# Nanobody edits against the CS1 fimbrial major subunit

The target is the CS1 type fimbrial major subunit from Gammaproteobacteria, or possibly one domain of it.

Target sequence: MPTEAFYVQPIGGDNWISTPQKLAYNPYTKKLDKLSKQMEAKSTIGSITGYLTNPAVMASGSDNIALSVKLGGVALSTTSTEVIKADDAKTGKLLELEVIPADAPVNGYAPGSYQGVVSMIFESEAP

Starting nanobody: EVQLQASGGGLVQPGGSLRLSCAASGITLSKFNGSWYRQAPGKQREVVATIRRNGDILYQDSVEGRFTISRDMAKNTVYLQMNSLKPEDTAVYFCNAARYDDKIRDYWGQGTQVTVSS

Modelled complex:
Amino acid sequence: MPTEAFYVQPIGGDNWISTPQKLAYNPYTKKLDKLSKQMEAKSTIGSITGYLTNPAVMASGSDNIALSVKLGGVALSTTSTEVIKADDAKTGKLLELEVIPADAPVNGYAPGSYQGVVSMIFESEAP
Amino acid sequence: EVQLQASGGGLVQPGGSLRLSCAASGITLSKFNGSWYRQAPGKQREVVATIRRNGDILYQDSVEGRFTISRDMAKNTVYLQMNSLKPEDTAVYFCNAARYDDKIRDYWGQGTQVTVSS
Repeated sequence: MPTEAFYVQPIGGDNWISTPQKLAYNPYTKKLDKLSKQMEAKSTIGSITGYLTNPAVMASGSDNIALSVKLGGVALSTTSTEVIKADDAKTGKLLELEVIPADAPVNGYAPGSYQGVVSMIFESEAP
Repeated sequence: EVQLQASGGGLVQPGGSLRLSCAASGITLSKFNGSWYRQAPGKQREVVATIRRNGDILYQDSVEGRFTISRDMAKNTVYLQMNSLKPEDTAVYFCNAARYDDKIRDYWGQGTQVTVSS
């Protein structure tokens, strides 16, 4: 049996997943920084699809900041979507994971301590 | 003491080639994931190529087909052969050896400048 491979993971096993990540606020631009992480992905099975288990948000009480999540430029939502087609997945790719906070409304972000969890599922299926 | 010595950068015209070398001492490179990163002015450092301990080789889309990562176990060295260079490849290039098992071992070489200019 050939060595089967399917992974979507931080490059080199960088263990940032096990620690909270901070999105810094820039008071001059009034924007939150995005999270940007280098990922590696490969599958000998087929294409790689991905989805979020819940809408991605950060919350402080009743105040929310929506988060856009992209892997390799492909936006993830609660609907499964193809991130890497089968031929590219077989080769394997280095990809950027981005978590991008929504811009503040006209009057800025409501004060608070915002926290959230981004939960992603990746799957691979033969075409 | 672990040291990674990156070299081979320089000035080259578009379409040219360079070979970067990363010689290691204090570790056996084949027991680590070997990677090349680059950082252009005003941009985040990004990985361009990785050779994993198990031999898997992965590339960033923008360099696949043009760059080749390899290693020489006898010389304890990781290479990045860069062909068909473009102005967009201009950056400081860094080598990295990383292993994440019962503890984190993450070593970086000093950068070597690559400039692609007509």

The target's site spans strand residues Tyr7, Ser36, Gln38, Glu40 to Lys42, Lys93 and Leu94, a loop from Ile11 to Asn15, and Thr91 and Gly92. Numbering runs sequentially along each chain, without an antibody scheme.

All structures and outcomes here are computed, and no affinity is measured. Each design edits the nanobody and is compared with the best design so far, initially the starting sequence.

## 1. Ser35Pro, Arg52Lys, Tyr100Ile

Together, Ser35Pro, Arg52Lys and Tyr100Ile seem to hurt predicted binding. Beforehand, Ser35 (CDR1) grazes the target's Ile11, Arg52 (CDR2) forms a salt bridge with its Glu40, and Tyr100 (CDR3) lies against its Gly12 to Asp14. The variant cannot be placed reliably, and no single edit can be blamed.

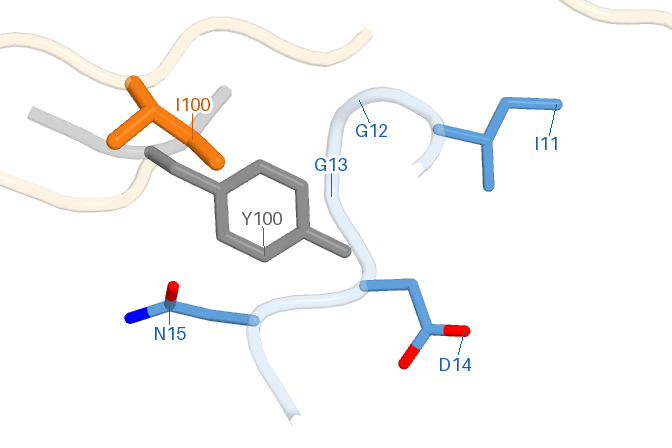
Tyr100Ile beside target Ile11 to Asn15, with the old side chain gray, the new one orange and target residues blue. Here and below, any dashes link polar atoms that lie close in one sampled model; only those that persist from model to model count as bonds in the text.

## 2. Thr50Tyr

Thr50Tyr yields a much looser predicted binder. Thr50 in CDR2 brushes the target's Ile11, Glu40 and Leu94. Tyrosine leaves no dependable pose, which suggests too little room for a ring.

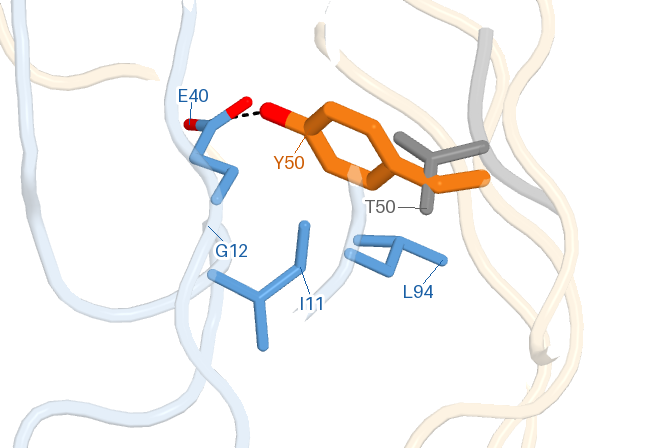
Thr50Tyr with target Ile11, Gly12, Glu40 and Leu94.

## 3. Asp56Trp

According to the prediction, Asp56Trp makes the binder far worse at holding the target. Asp56 in CDR2 hydrogen-bonds to the target's Tyr7 and pairs with its Lys42. Tryptophan is bulky and uncharged, either of which could explain why the placement becomes uncertain.

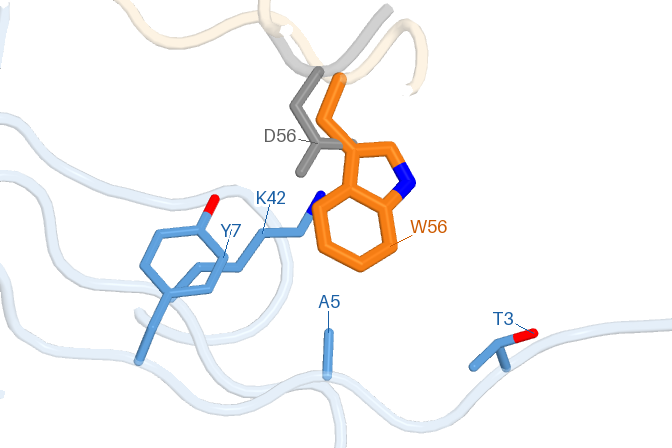
Asp56Trp near target Tyr7 and Lys42.

## 4. Leu58Tyr

Leu58Tyr seems to hurt predicted binding badly. Leu58 in CDR2 nestles against the target's Glu40, Gly92, Lys93 and Leu94. No clear pose emerges with tyrosine, whose long, flat side chain probably fits this spot poorly.

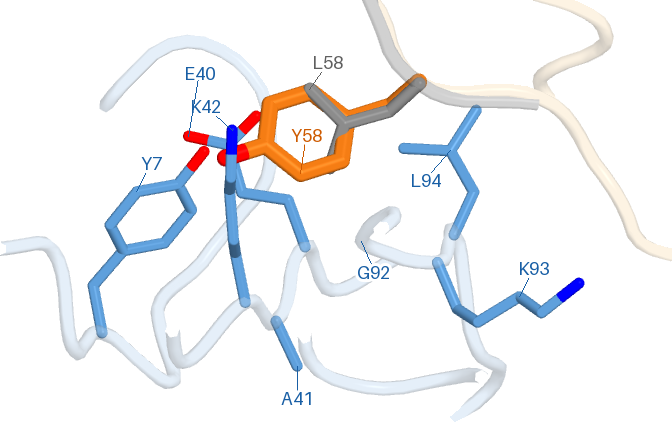
Leu58Tyr laid onto the earlier pose, with target Glu40 and Gly92 to Leu94.

## 5. Asn33His

Asn33His yields a predicted binder about equivalent to the best design so far. In CDR1, histidine rests on the target's Gly12, which asparagine only skims. The binder's Thr50 also settles against target Leu94, and its Arg52 against target Tyr7. These extra contacts bring no clear gain, and the edit is not kept.

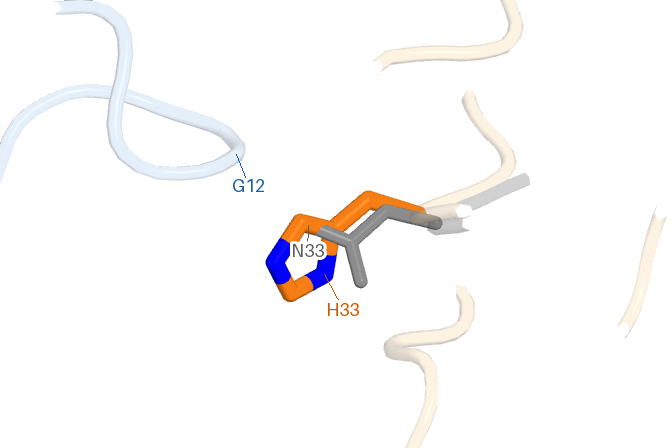
Asn33His beside target Gly12.

## 6. Leu58Ser, Tyr59Lys, Tyr100Leu

According to the prediction, Leu58Ser, Tyr59Lys and Tyr100Leu make the binder much worse at holding the target. Serine shrinks the side chain facing the target's Gly92 to Leu94, lysine replaces the CDR2 residue bonded to its Leu94 backbone, and leucine removes the ring beside its Gly12. The pose is unresolved, and the effects cannot be separated.

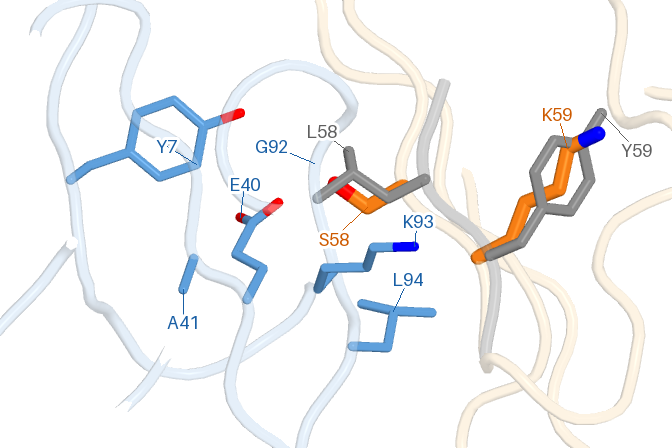
Leu58Ser and Tyr59Lys near target Glu40 and Gly92 to Leu94.

## 7. Tyr59Thr

Tyr59Thr seems to hurt predicted binding severely, leaving no reliable pose. Tyr59 makes a backbone-to-backbone hydrogen bond with the target's Leu94. Threonine has the same backbone groups, so that contact does not explain the result. The ring may help hold this part of the nanobody in shape.

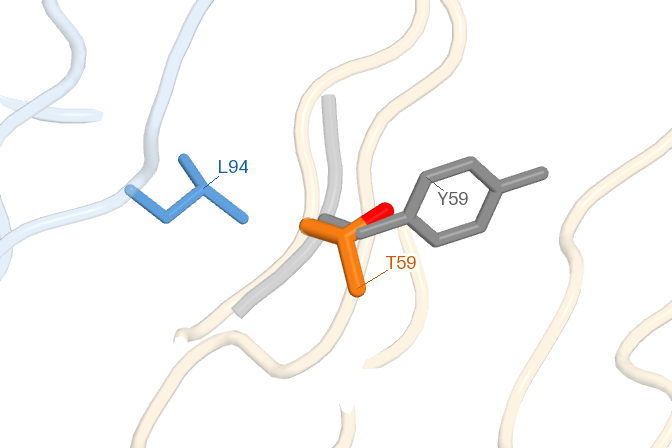
Tyr59Thr beside target Leu94.

## 8. Ala98Asp

Ala98Asp yields a tighter predicted binder and is carried forward. In CDR3, aspartate sits against the target's Gly12, which alanine hardly reaches. The binder's Tyr100 gains contact with target Gln9, and its Lys103 with target Asp14. Glycine leaves the backbone exposed, so a slightly larger side chain may seat CDR3 more snugly there.

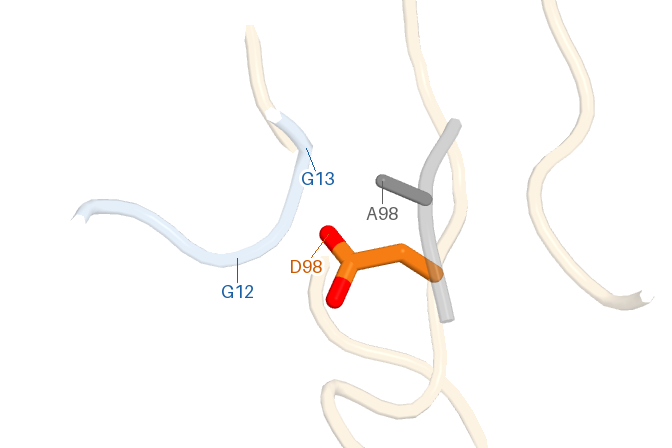
Ala98Asp with target Gly12 and Gly13.

## 9. Leu58Met

According to the prediction, Leu58Met makes the binder worse at holding the target. Methionine keeps the target's Gly92 and Leu94 but trades its Glu40 and Lys93 for Tyr7 and Lys42. The binder's Asp56 loses its hydrogen bond to target Tyr7 and its close fit against Lys42, while binder Lys103 leaves target Asp14. The longer, unbranched chain may intrude on Asp56.

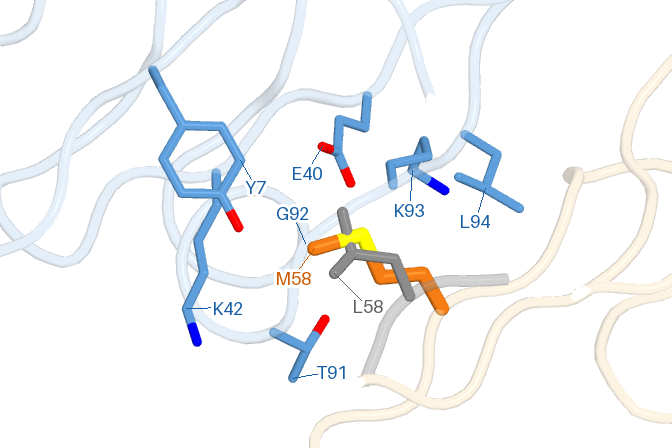
Leu58Met among target Tyr7, Glu40, Lys42 and Thr91 to Leu94.

## 10. Leu58Gln, Tyr100Asn, Lys103Met

Leu58Gln, Tyr100Asn and Lys103Met seem to hurt predicted binding greatly, with no trustworthy placement. Glutamine puts a polar group in leucine's niche. The other edits remove CDR3 side chains that hydrogen-bond to the target's backbone, Tyr100 at Pro10 and Lys103 at Gly12. Any of these could contribute.

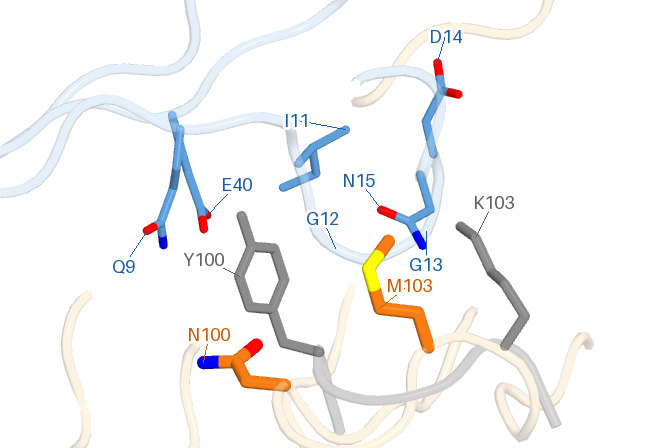
Lys103Met and Tyr100Asn laid onto the earlier pose, with target Gln9 and Ile11 to Asn15.

## 11. Asp98Ser

Asp98Ser yields a looser predicted binder. Serine only grazes the target's Gly12, as alanine does, and the contacts of binder Tyr100 with target Gln9 and binder Lys103 with target Asp14 disappear. This supports the idea that position 98 needs some bulk.

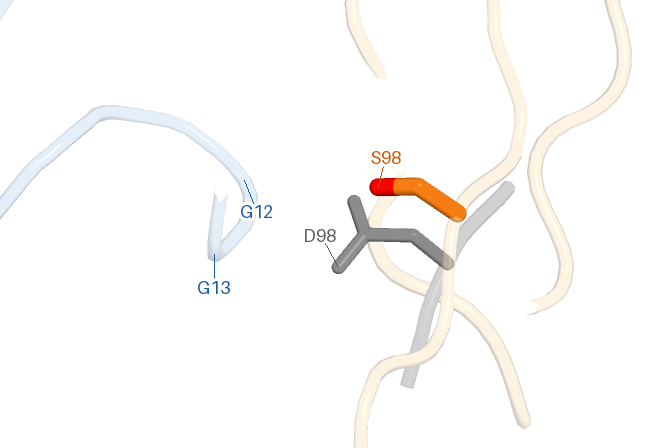
Asp98Ser with target Gly12 and Gly13.

## 12. Arg52His, Leu58Phe, Asp98Val

According to the prediction, Arg52His, Leu58Phe and Asp98Val make the binder far worse at holding the target. They replace the arginine paired with the target's Glu40, put a ring beside its Leu94, and remove the charge beside its Gly12. Without a credible pose, this design cannot show which change matters.

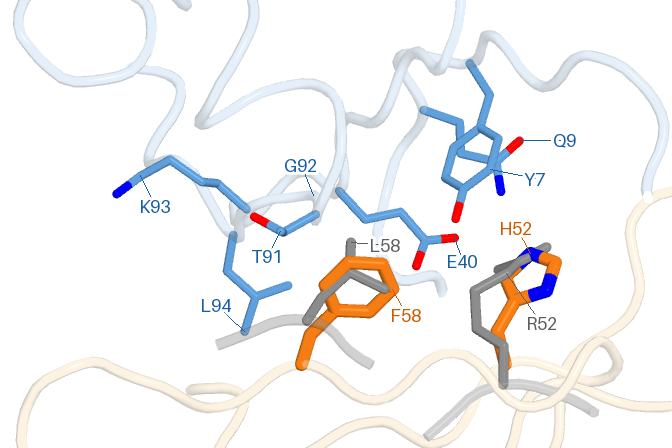
Leu58Phe and Arg52His near target Tyr7, Glu40 and Thr91 to Leu94.

## 13. Arg52Thr

Arg52Thr seems to hurt predicted binding sharply, and the pose becomes uncertain. Arg52 leans on the target's Tyr7 while pairing with its Glu40. Threonine is probably too short to engage both.

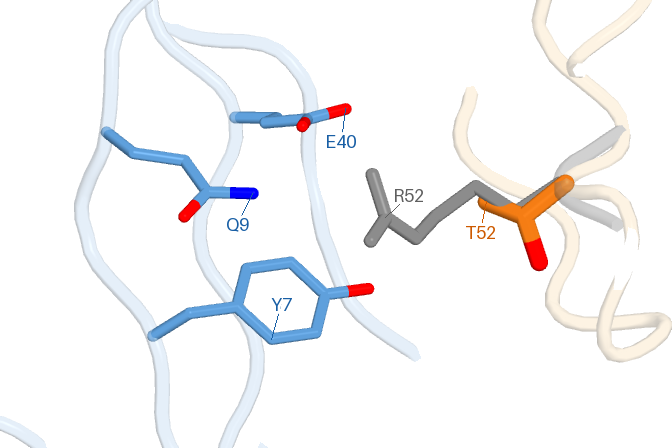
Arg52Thr laid onto the earlier pose, with target Tyr7, Gln9 and Glu40.

## 14. Arg52Phe, Asp56Asn, Tyr59Ile

Arg52Phe, Asp56Asn and Tyr59Ile yield a much looser predicted binder with no settled pose. Phenylalanine cannot hydrogen-bond to the target's Glu40, asparagine cannot form a salt bridge with its Lys42, and isoleucine removes the ring at binder position 59. Each is a plausible cause.

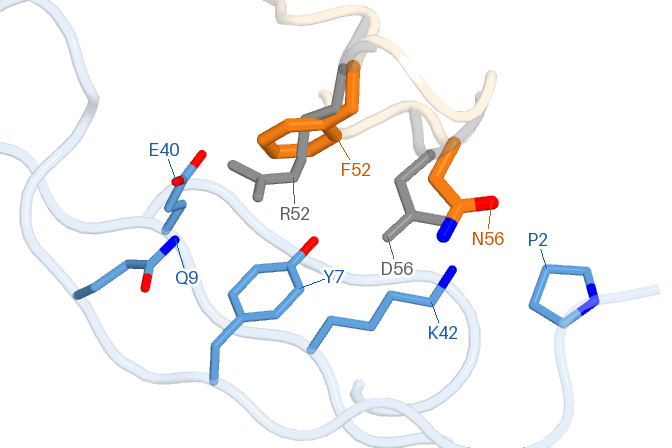
Asp56Asn and Arg52Phe laid onto the earlier pose, near target Tyr7, Glu40 and Lys42.

## 15. Arg52Asp, Lys103Tyr, Asp106Glu

According to the prediction, Arg52Asp, Lys103Tyr and Asp106Glu make the binder much worse at holding the target, with no convincing placement. Aspartate at 52 would face the like-charged target Glu40, and tyrosine replaces the lysine lying along the target's Gly12 to Asn15. Asp106 in CDR3 has no lasting target contact. Repulsion is plausible but is not tested alone.

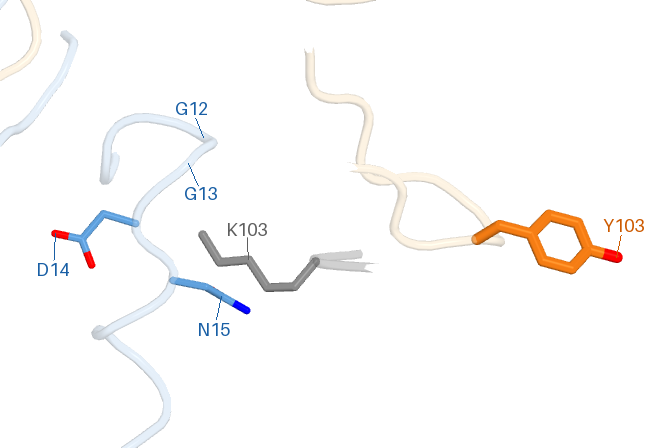
Lys103Tyr laid onto the earlier pose, with target Gly12 to Asn15.

## 16. Ile104Leu

Ile104Leu seems to help predicted binding and joins Asp98 in the best design so far. Neither side chain at this CDR3 position touches the target consistently, though the binder's Arg52 gains a hydrogen bond to target Tyr7. The effect is presumably indirect, and the contacts do not reveal how it arises.

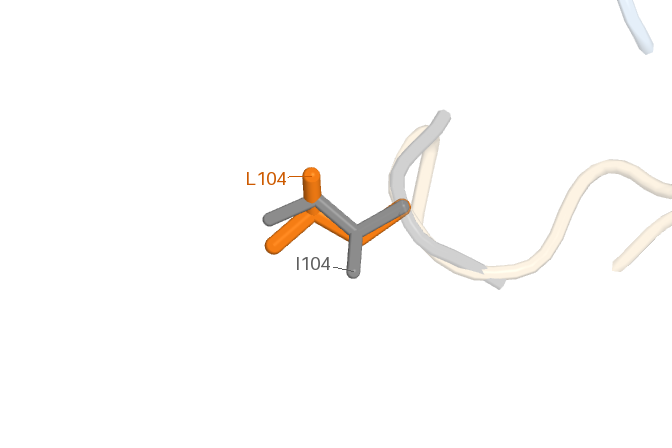
Ile104Leu, with no target residue close enough to be drawn.

## 17. Arg52His, Asp98Val, Tyr100Arg

Arg52His, Asp98Val and Tyr100Arg yield a tighter predicted binder, and all are kept. His52 lies against the target's Tyr7, without arginine's hydrogen bond to it, and hydrogen-bonds to its Glu40 in place of the salt bridge. Val98 maintains contact with target Gly12. Arg100 gives up tyrosine's contacts and only skims target Gly13 and Asn15.

The binder's Leu104 now reaches target Gly13, while its Asp56 loses the bond to target Tyr7 and its Leu58 leaves target Glu40. No single edit can take the credit, but His52 and Val98, both present in design 12, are evidently tolerated in this setting.

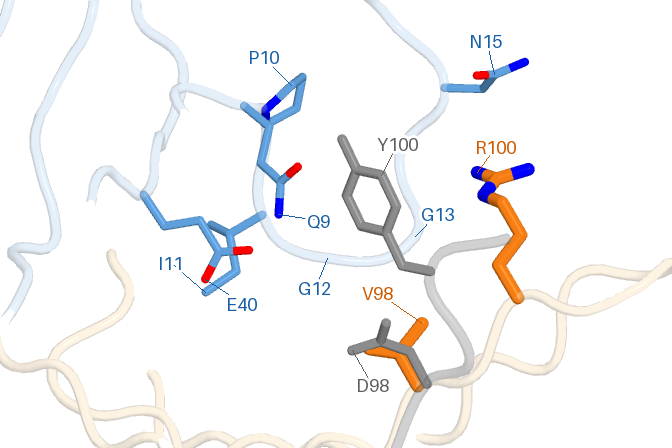
Tyr100Arg and Asp98Val with target Gln9 to Gly13, Asn15 and Glu40.

## 18. Leu58Phe

According to the prediction, Leu58Phe makes the binder far worse at holding the target. Leucine fits against the target's Gly92, Lys93 and Leu94, whereas phenylalanine leaves no reliable pose. As with tyrosine, the ring probably does not fit, which may also account for design 12.

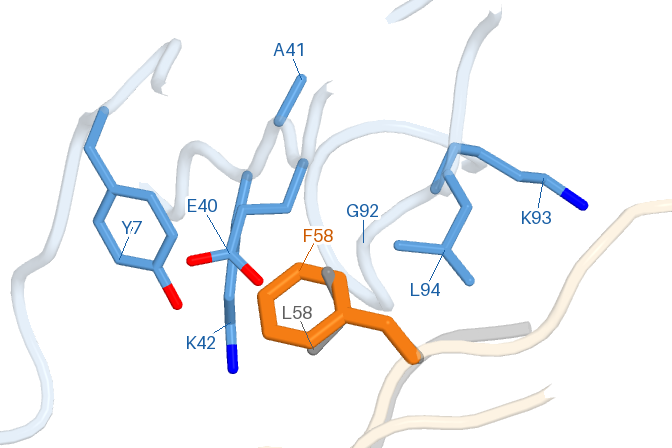
Leu58Phe near target Tyr7, Glu40 to Lys42 and Gly92 to Leu94.

## The best design overall

Design 17 is the best, differing from the start by Arg52His, Ala98Val, Tyr100Arg and Ile104Leu. It is predicted to bind far better than the starting nanobody, with moderate confidence in the modelled interface.

Final sequence: EVQLQASGGGLVQPGGSLRLSCAASGITLSKFNGSWYRQAPGKQREVVATIHRNGDILYQDSVEGRFTISRDMAKNTVYLQMNSLKPEDTAVYFCNAVRRDDKLRDYWGQGTQVTVSS

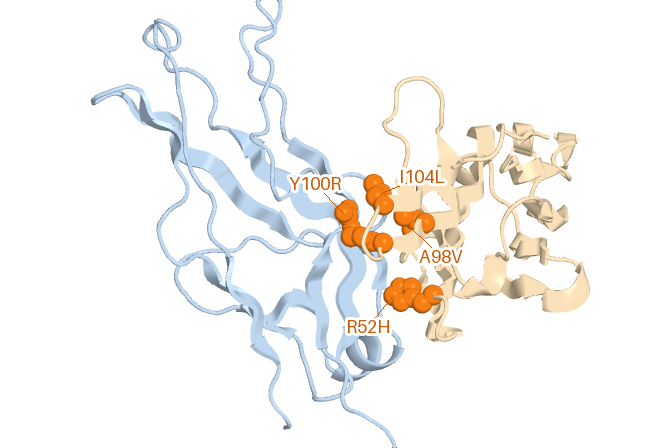
The final complex, with the target pale blue, the binder pale orange and side chains that differ from the start as orange spheres.

## What the target wants

The predictions favor a largely conserved CDR2: compact Thr50 against the target's Ile11 and Leu94, acidic Asp56 by its Lys42, Leu58 against its Gly92 to Leu94, and Tyr59 along its Leu94 backbone. Position 52 appears to need a side chain that reaches target Tyr7 and donates a hydrogen bond to target Glu40, as arginine and histidine do.

In CDR3, the predictions favor a modest-sized aspartate or valine at 98 against the target's Gly12, and leucine at 104. Arg100 is supported only in combination.

The framework adds contacts that no edit tests. Gln44 hydrogen-bonds to the target's Ser36, Val47 meets its Ile11, Gln38 and Leu94, and Asp61 and Glu64 pair with its Lys93.

The predictions argue against large rings at binder positions 50, 56 and 58, methionine at 58, threonine at 52 or 59, and alanine or serine at 98.